# Editing a minibinder against TsaE

The target was the tRNA threonylcarbamoyladenosine biosynthesis protein TsaE from an unclassified Robiginitalea: MAEQLIYKLSKIDEVASKVMASKDPGIVCLRGPMGSGKTTLVKHCLKFLGIKDSGNSPTFGIVNEYSNNNVIAYHLDCYRLKTEEEALDFGIEEYLDSDKWVFIEWPSIIETLLPENRIEINIEILENSSRKLLLSQL

The starting design was an 83-residue minibinder: MIKVAEVTDKNGNSVVVYLDPDTGRFYVELTVNGKTTIKTATTKQELFLAFKEVRREISEAGIKDKEFEKGVYRVLREALKAA

Co-folded model of the target and the binder:
């Protein structure tokens, strides 16, 4: 199942609402070039969950944990990872199989470790500075 | 053969990894719903790919046991240490 959205960053709340339309927490992979708005989209998805504050990082900025009274979510930034073994070394499975929302930027470095059931987001920057986002449920 | 690592859930589903020390070949034995399949690997890259298939088969079988699924990642980690 796939859906395409075209938007300017000023409307990113609506895009986040669409991403979060699934009622069940799960894995959300965000792919796209630097500056495409991946981190901004994650922050707006977290806002949708009622999380207003910056998260805490238990793993030197690779894993960021966010919570309010009722919800825990994770934001994984894989940009600095060198290998999939490194991900296993810090126990990435504790996040991947947590039953929480897990937003993953730069997931290609851990491609073979990703769960089969996940949301895939591919963002490209259009010539007029709009974003084209493909949203798929695997 | 050397048993490198294993994980089993409460329903008898399991992943077991063996290493043949004479050849360096790994055997990844997946048992789901009473049916056993075996994948082989001789490199770390092949282990990653074999375990991707293992997780796909577990998912296709409808198994949703988080501790078992995390255990599969841990079995992979142990196999990589032996590679």
């Amino acid at each position: 199942m796939a859906e395409q959205l075209i938007y300017k960053l000023s409307k990113i709340d609506e895009v986040a609402s669409k991403v979060m339309a699934s009622k069940d927490p799960g894995i959300v992979c965000l792919r796209g070039p630097m500056g495409s708005g991946k981190t901004t989209l994650v922050k707006h998805c977290l806002k949708f969950l009622g999380i207003k504050d910056s998260g805490n990082s238990p793993t030197f900025g690779i894993v960021n944990e966010y919570s309010n009274n009722n919800v825990i979510a994770y934001h994984l930034d894989c940009y600095r990872l060198k290998t999939e073994e490194e991900a296993l070394d810090f126990g990435i499975e504790e996040y991947l199989d947590s039953d929480k929302w897990v937003f993953i930027e730069w997931p290609s470095i851990i491609e073979t470790l990703l769960p089969e059931n996940r949301i895939e987001i591919n963002i490209e920057i259009l010539e007029n500075s709009s974003r084209k986002l493909l949203l798929s449920q695997l | 053969m050397i048993k490198v690592a294993e994980v089993t859930d409460k329903n008898g589903n399991s992943v077991v990894v063996y290493l043949d020390p004479d050849t360096g070949r790994f055997y990844v034995e997946l048992t789901v719903n009473g049916k056993t399949t075996i994948k082989t690997a001789t490199t770390k890259q092949e282990l990653f790919l074999a375990f991707k298939e293992v997780r796909r088969e577990i998912s296709e079988a409808g198994i949703k046991d988080k501790e078992f699924e995390k255990g599969v990642y841990r079995v992979l980690r142990e196999a990589l240490k032996a590679a």

The target site was rich in carboxylates, including Glu85, Glu93, Glu94, Asp97, Asp99 and Glu116, with Leu88, Leu96 and Leu113 among them. Two binder helices lay against it, the first presenting residues 44 to 60 and the second 66 to 80. Below, residues numbered 84 or higher are the target's, and all others are the binder's.

All structures and outcomes here were computed, and none was tested experimentally. Each round was compared with the parent, the best design up to that point.

## Round 1: E60R/E69K

Glu60 had no steady contact, while Glu69 sat close to the like-charged Asp97. Making both basic was predicted to be advantageous, and the variant became the parent. Arg60 formed a salt bridge with Glu116 and Lys69 with Asp97, although Lys66 stopped packing on Asp97. Better charge complementarity probably explained the gain, but neither edit was tested alone.

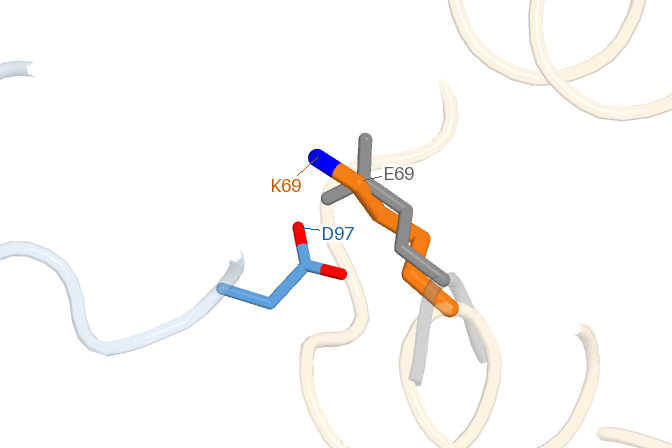
E69K beside Asp97, with the old side chain gray, the new one orange and target residues blue. Dashes in these pictures mark polar contacts in a single prediction; the text goes by what most predictions agree on, which may be fewer bonds.

## Round 2: F48R/L76H

Phe48 rested on Glu84, Glu85, Leu88 and Leu113, and Leu76 also leaned on Leu88. The variant was predicted to bind far worse. It could not be docked with confidence, perhaps because polar groups were poor cover for the target's leucines.

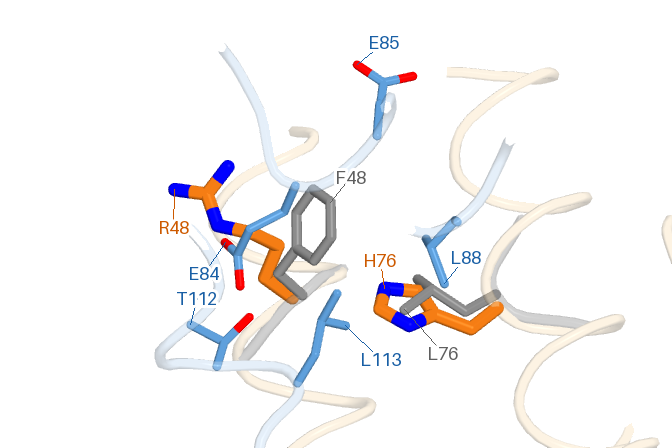
F48R/L76H laid onto the parent's pose, with Glu84, Glu85, Leu88, Thr112 and Leu113.

## Round 3: F48Y

This edit added a hydroxyl to the same ring that covered Leu88 and Leu113. It was predicted to be tolerated, and the parent stayed. Tyr48 packed against Glu84, Thr112 and Leu113 and hydrogen-bonded to the Glu85 backbone, a gain possibly offset by losing Leu88.

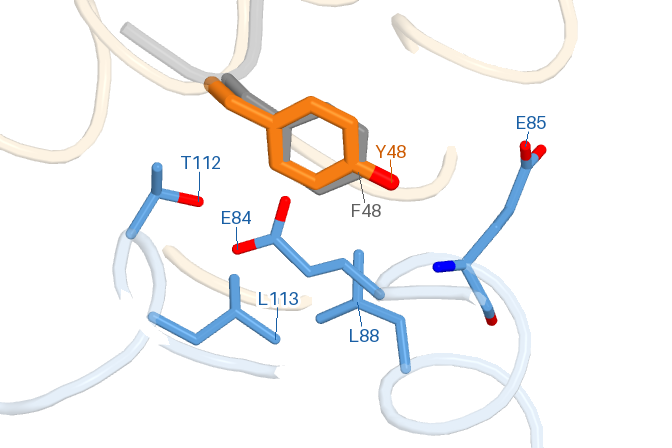
F48Y among Glu84, Glu85, Leu88, Thr112 and Leu113.

## Round 4: R60D/R74N

Arg60 paired with Glu116, and Arg74 bridged Glu93 and Glu94. Predicted affinity was much lower after both were replaced. Neither new residue held a steady contact. Packing by Arg55, Lys66 and Lys69 also diminished, while Leu49 reached Thr112. Losing salt bridges on both helices was the likely cause.

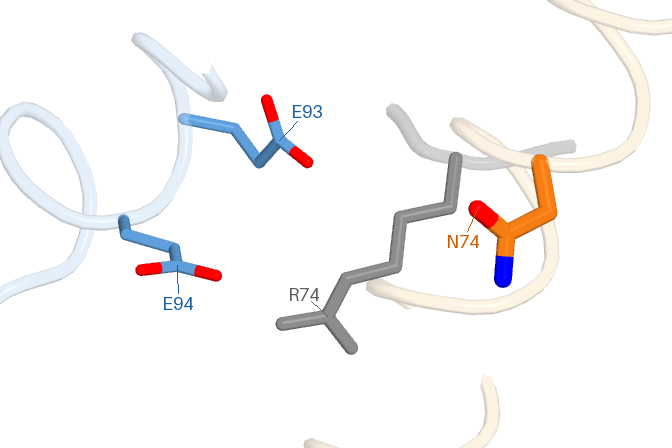
R74N opposite Glu93 and Glu94.

## Round 5: K66P/L80I

Lys66 made a salt bridge with Asp99, and Leu80 lay against Glu85. The variant was a better predicted binder and was carried forward. Ile80 kept the Glu85 contact, Pro66 only grazed Asp97 and Asp99, and Tyr73 came away from Leu88. These contacts did not explain the improvement, though evidently the Asp99 salt bridge could be spared.

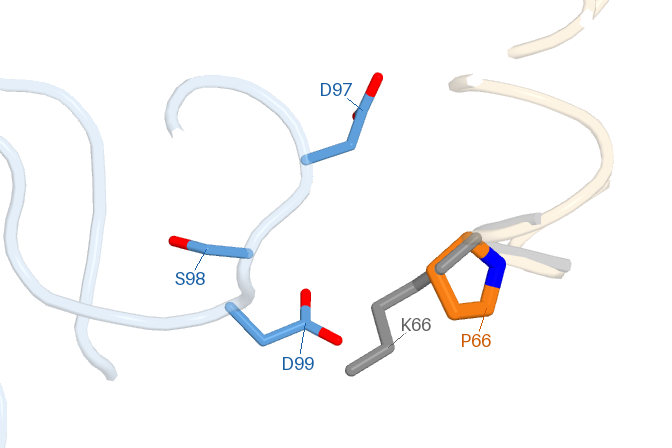
K66P near Asp97, Ser98 and Asp99.

## Round 6: K44S/R77A

Lys44 paired with Glu85. Arg77 packed on Leu88, hydrogen-bonded to its backbone and formed a salt bridge with Glu93. Shortening both was predicted to be severely damaging. No reliable pose emerged, presumably because serine and alanine had neither the reach nor the charge for those interactions.

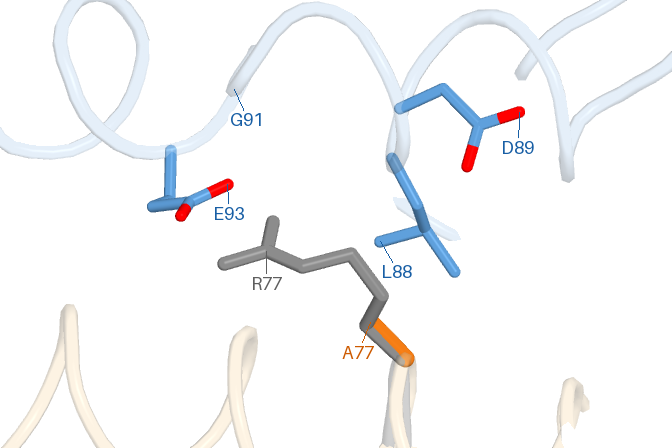
R77A laid onto the parent's pose, with Leu88, Asp89, Gly91 and Glu93.

## Round 7: R60E/P66K

Both edits restored starting residues, replacing Arg60, which paired with Glu116, and Pro66, which brushed Asp97 and Asp99. The result was predicted to bind worse. Lys66 recovered its salt bridge to Asp99, but Glu60 found no steady partner. The two salt bridges were apparently not interchangeable, although either edit could have contributed to the loss.

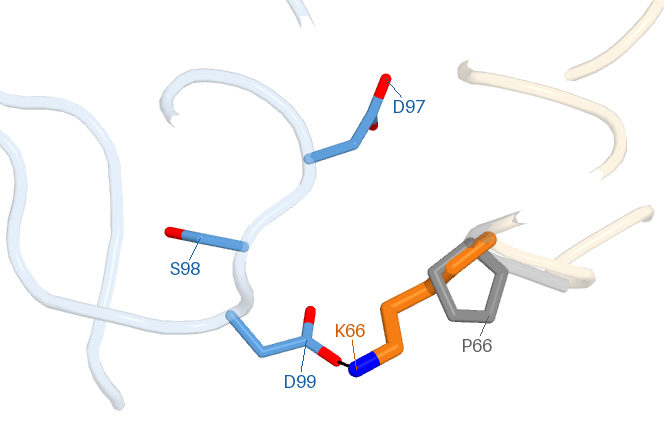
P66K near Asp97, Ser98 and Asp99.

## Round 8: F48L

In this parent, Phe48 touched Glu84, Leu88, Thr112 and Leu113. Predicted affinity was about the same with leucine, so phenylalanine was kept. Leu48 reached only Glu84 and Thr112, while Tyr73 regained Leu88. The position seemed to accept a sizeable hydrophobe without needing a ring.

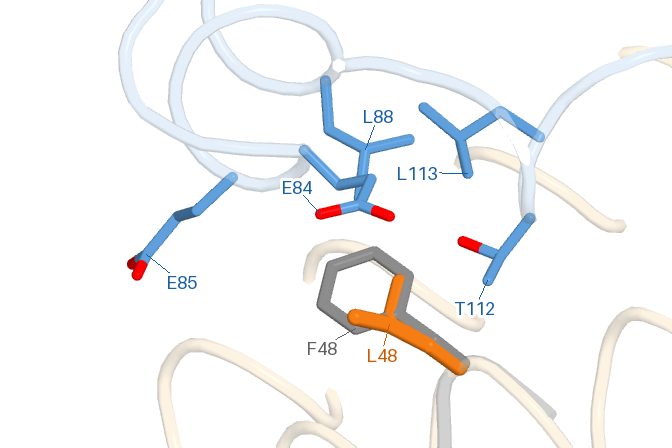
F48L among Glu84, Glu85, Leu88, Thr112 and Leu113.

## Round 9: P66V/K69Y

Pro66 made only glancing contacts, whereas Lys69 packed against Asp97 and paired with its carboxylate. This was a far poorer predicted binder, and its placement was uncertain. Tyrosine could not supply the charge facing Asp97, a plausible cause, though valine's effect was not isolated.

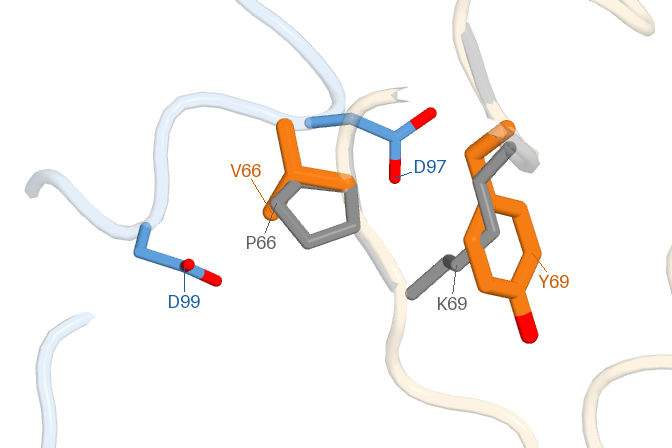
K69Y/P66V laid onto the parent's pose, with Asp97 and Asp99.

## Round 10: L49R/Y73F

Leu49 scarcely reached Thr112. Tyr73 lay against Glu93, Leu96 and Leu113 and hydrogen-bonded to the Leu113 backbone. The edits were predicted to be very damaging. The binder shifted, and Arg49 made no lasting contact. Phe73 packed on Leu88, Glu93 and Leu113 without the hydrogen bond, while Lys69 lost Asp97 and Lys70 left Glu93. The tyrosine hydroxyl may have held the helix in register, but Arg49 could also have disturbed it.

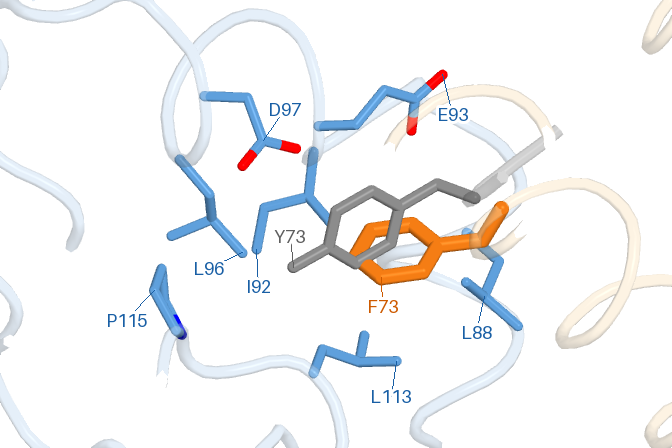
Y73F with Leu88, Glu93, Leu96, Leu113 and neighbouring target residues.

## Round 11: K70N/I80N

Lys70 stretched across Glu93, Glu94 and Asp97, pairing with Glu94, and Ile80 rested on Glu85. With asparagine at both positions, predicted affinity fell sharply. No dependable complex was obtained. The short amides probably sacrificed both charge pairing and packing, and asparagine is also unfavourable in helices.

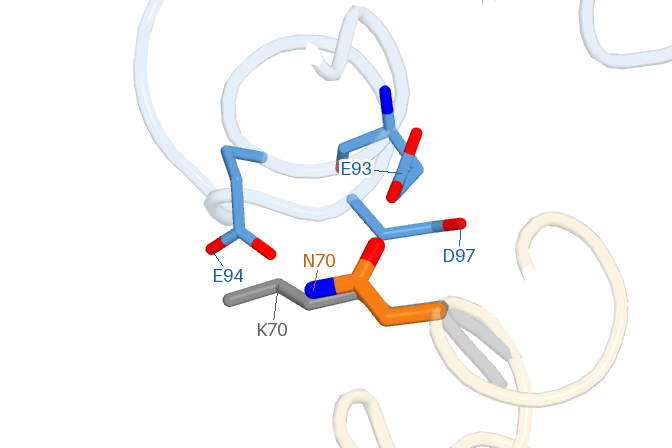
K70N laid onto the parent's pose, with Glu93, Glu94 and Asp97.

## Round 12: R55W/K69H

Arg55 hydrogen-bonded to the Thr112 backbone and packed on Leu113, while Lys69 paired with Asp97. The variant was predicted to bind much worse. Trp55 only skimmed Thr112 and Glu116, and His69 hardly met Asp97. Lys52 gained Thr112 and Ser59 gained Glu116, but Arg56 and Arg60 lost their Glu116 contacts and Lys70 left Glu93. The rings seemed poor substitutes for flexible cations.

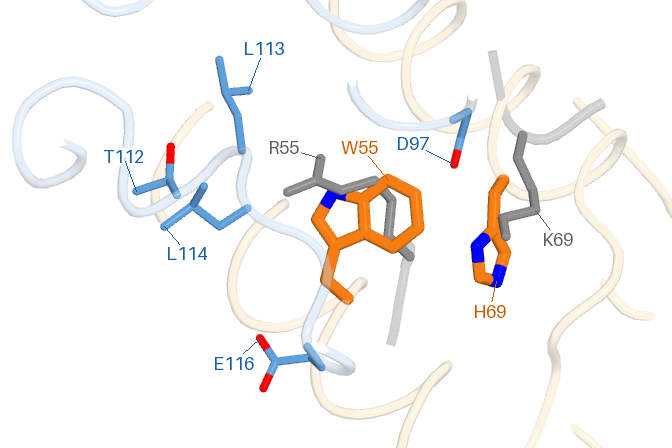
R55W/K69H with Asp97, Thr112, Leu113, Leu114 and Glu116.

## Round 13: R55Y/R60Q

These edits replaced Arg55, the hydrogen-bond donor to Thr112, and Arg60, the partner of Glu116. A much poorer predicted binder resulted. Tyr55 still packed on Leu113 and Lys52 settled against Thr112, but the hydrogen bond was gone and Gln60 only brushed Glu116. Packing apparently could not make up for the missing polar interactions.

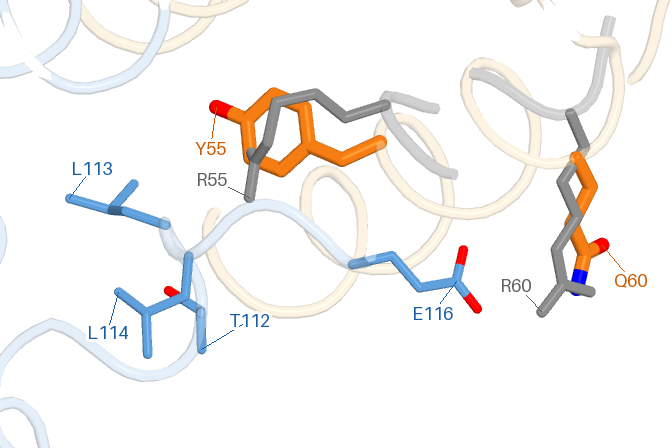
R55Y/R60Q with Thr112, Leu113, Leu114 and Glu116.

## Round 14: K52M

Lys52 had only a marginal contact with Thr112. Methionine was predicted to be tolerated, with no clear gain, and was not kept. Met52 packed on Thr112, while Arg56 came near the like-charged Arg118. Those changes may have cancelled, or this position may simply have mattered little.

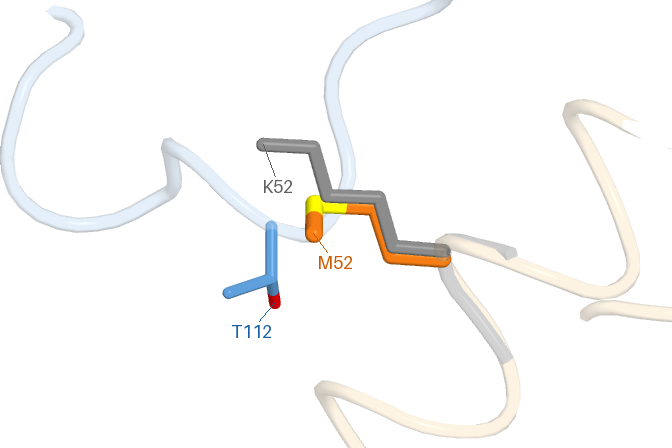
K52M beside Thr112.

## Round 15: P66L

Pro66 sat at the edge of Asp97 and Asp99, hardly touching either. Predicted affinity was higher with leucine, and this variant became the parent. Leu66 packed against both aspartates. As the only edit, it earned the credit, probably by filling space that proline could not reach.

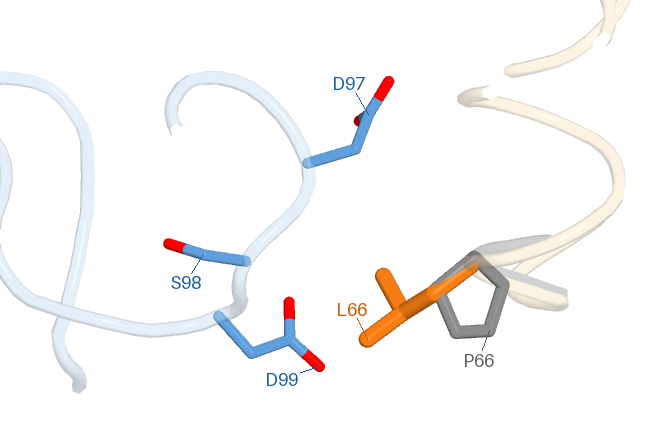
P66L near Asp97, Ser98 and Asp99.

## Round 16: R56K/R60E

Arg56 and Arg60 both formed salt bridges with Glu116, and Arg56 also packed against it. Changing them was predicted to be highly damaging, leaving no trustworthy pose. Glu60 would have brought a like charge toward Glu116. Since R60E was less costly in round 7, in a different background, losing Arg56 may have compounded the harm.

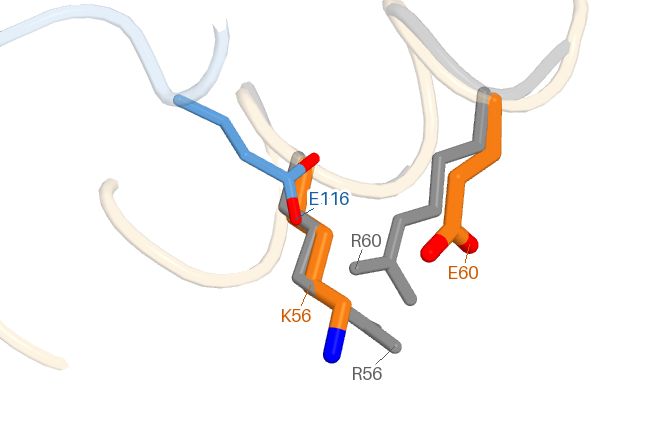
R56K/R60E laid onto the parent's pose, with Glu116.

## Round 17: L66F/K69M

Leu66 packed on Asp97 and Asp99, and Lys69 paired with Asp97. The variant was predicted to bind far worse, and its position on the target was unresolved. Methionine kept roughly lysine's length without its charge, again suggesting that the salt bridge mattered, although phenylalanine might also have been too bulky.

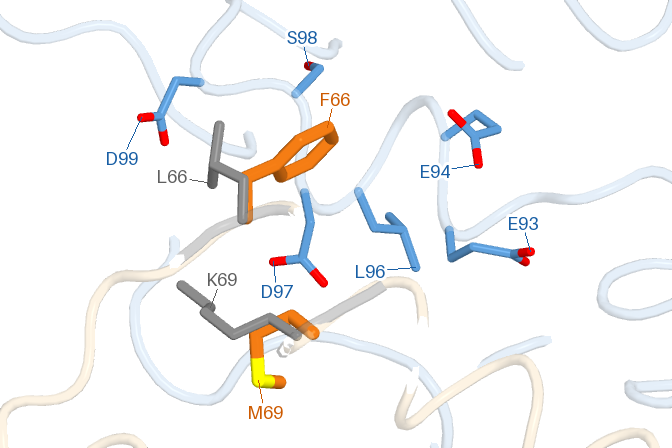
L66F/K69M laid onto the parent's pose, with Asp97, Asp99 and nearby target residues.

## The best design

The round 15 design was the best overall: MIKVAEVTDKNGNSVVVYLDPDTGRFYVELTVNGKTTIKTATTKQELFLAFKEVRREISRAGIKDLEFKKGVYRVLREAIKAA

It differed from the start by E60R/K66L/E69K/L80I and was a far better predicted binder, with a confidently modelled interface.

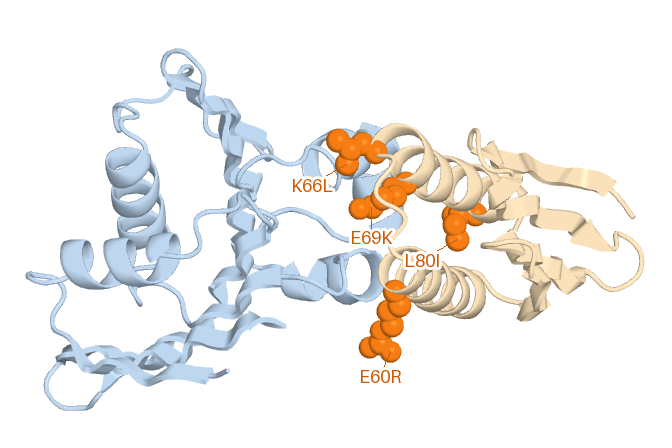
The whole final complex, with the target pale blue, the binder pale orange and side chains that differ from the start as orange spheres.

## What this target wants

The predictions favoured long, basic side chains facing the target's acids: Lys44 for Glu85, Arg56 and Arg60 for Glu116, Lys69 for Asp97, and Lys70, Arg74 and Arg77 for Glu93 and Glu94. They also favoured retaining backbone hydrogen bonds from Arg55 to Thr112, Tyr73 to Leu113 and Arg77 to Leu88. Most of this evidence came from paired edits, so individual contributions remained uncertain.

Between the charges, the preferred design used hydrophobic packing, with Phe48 and Leu76 over Leu88 and Ile80 against Glu85. Position 48 also accepted tyrosine or leucine, and position 52 methionine. Leucine did best at 66 despite its acidic neighbours, so not every carboxylate needed a cation.

The predictions argued against acids at 60 or 69, aromatics at 55 or 69, shortening the salt-bridging side chains, and making 48 and 76 polar together.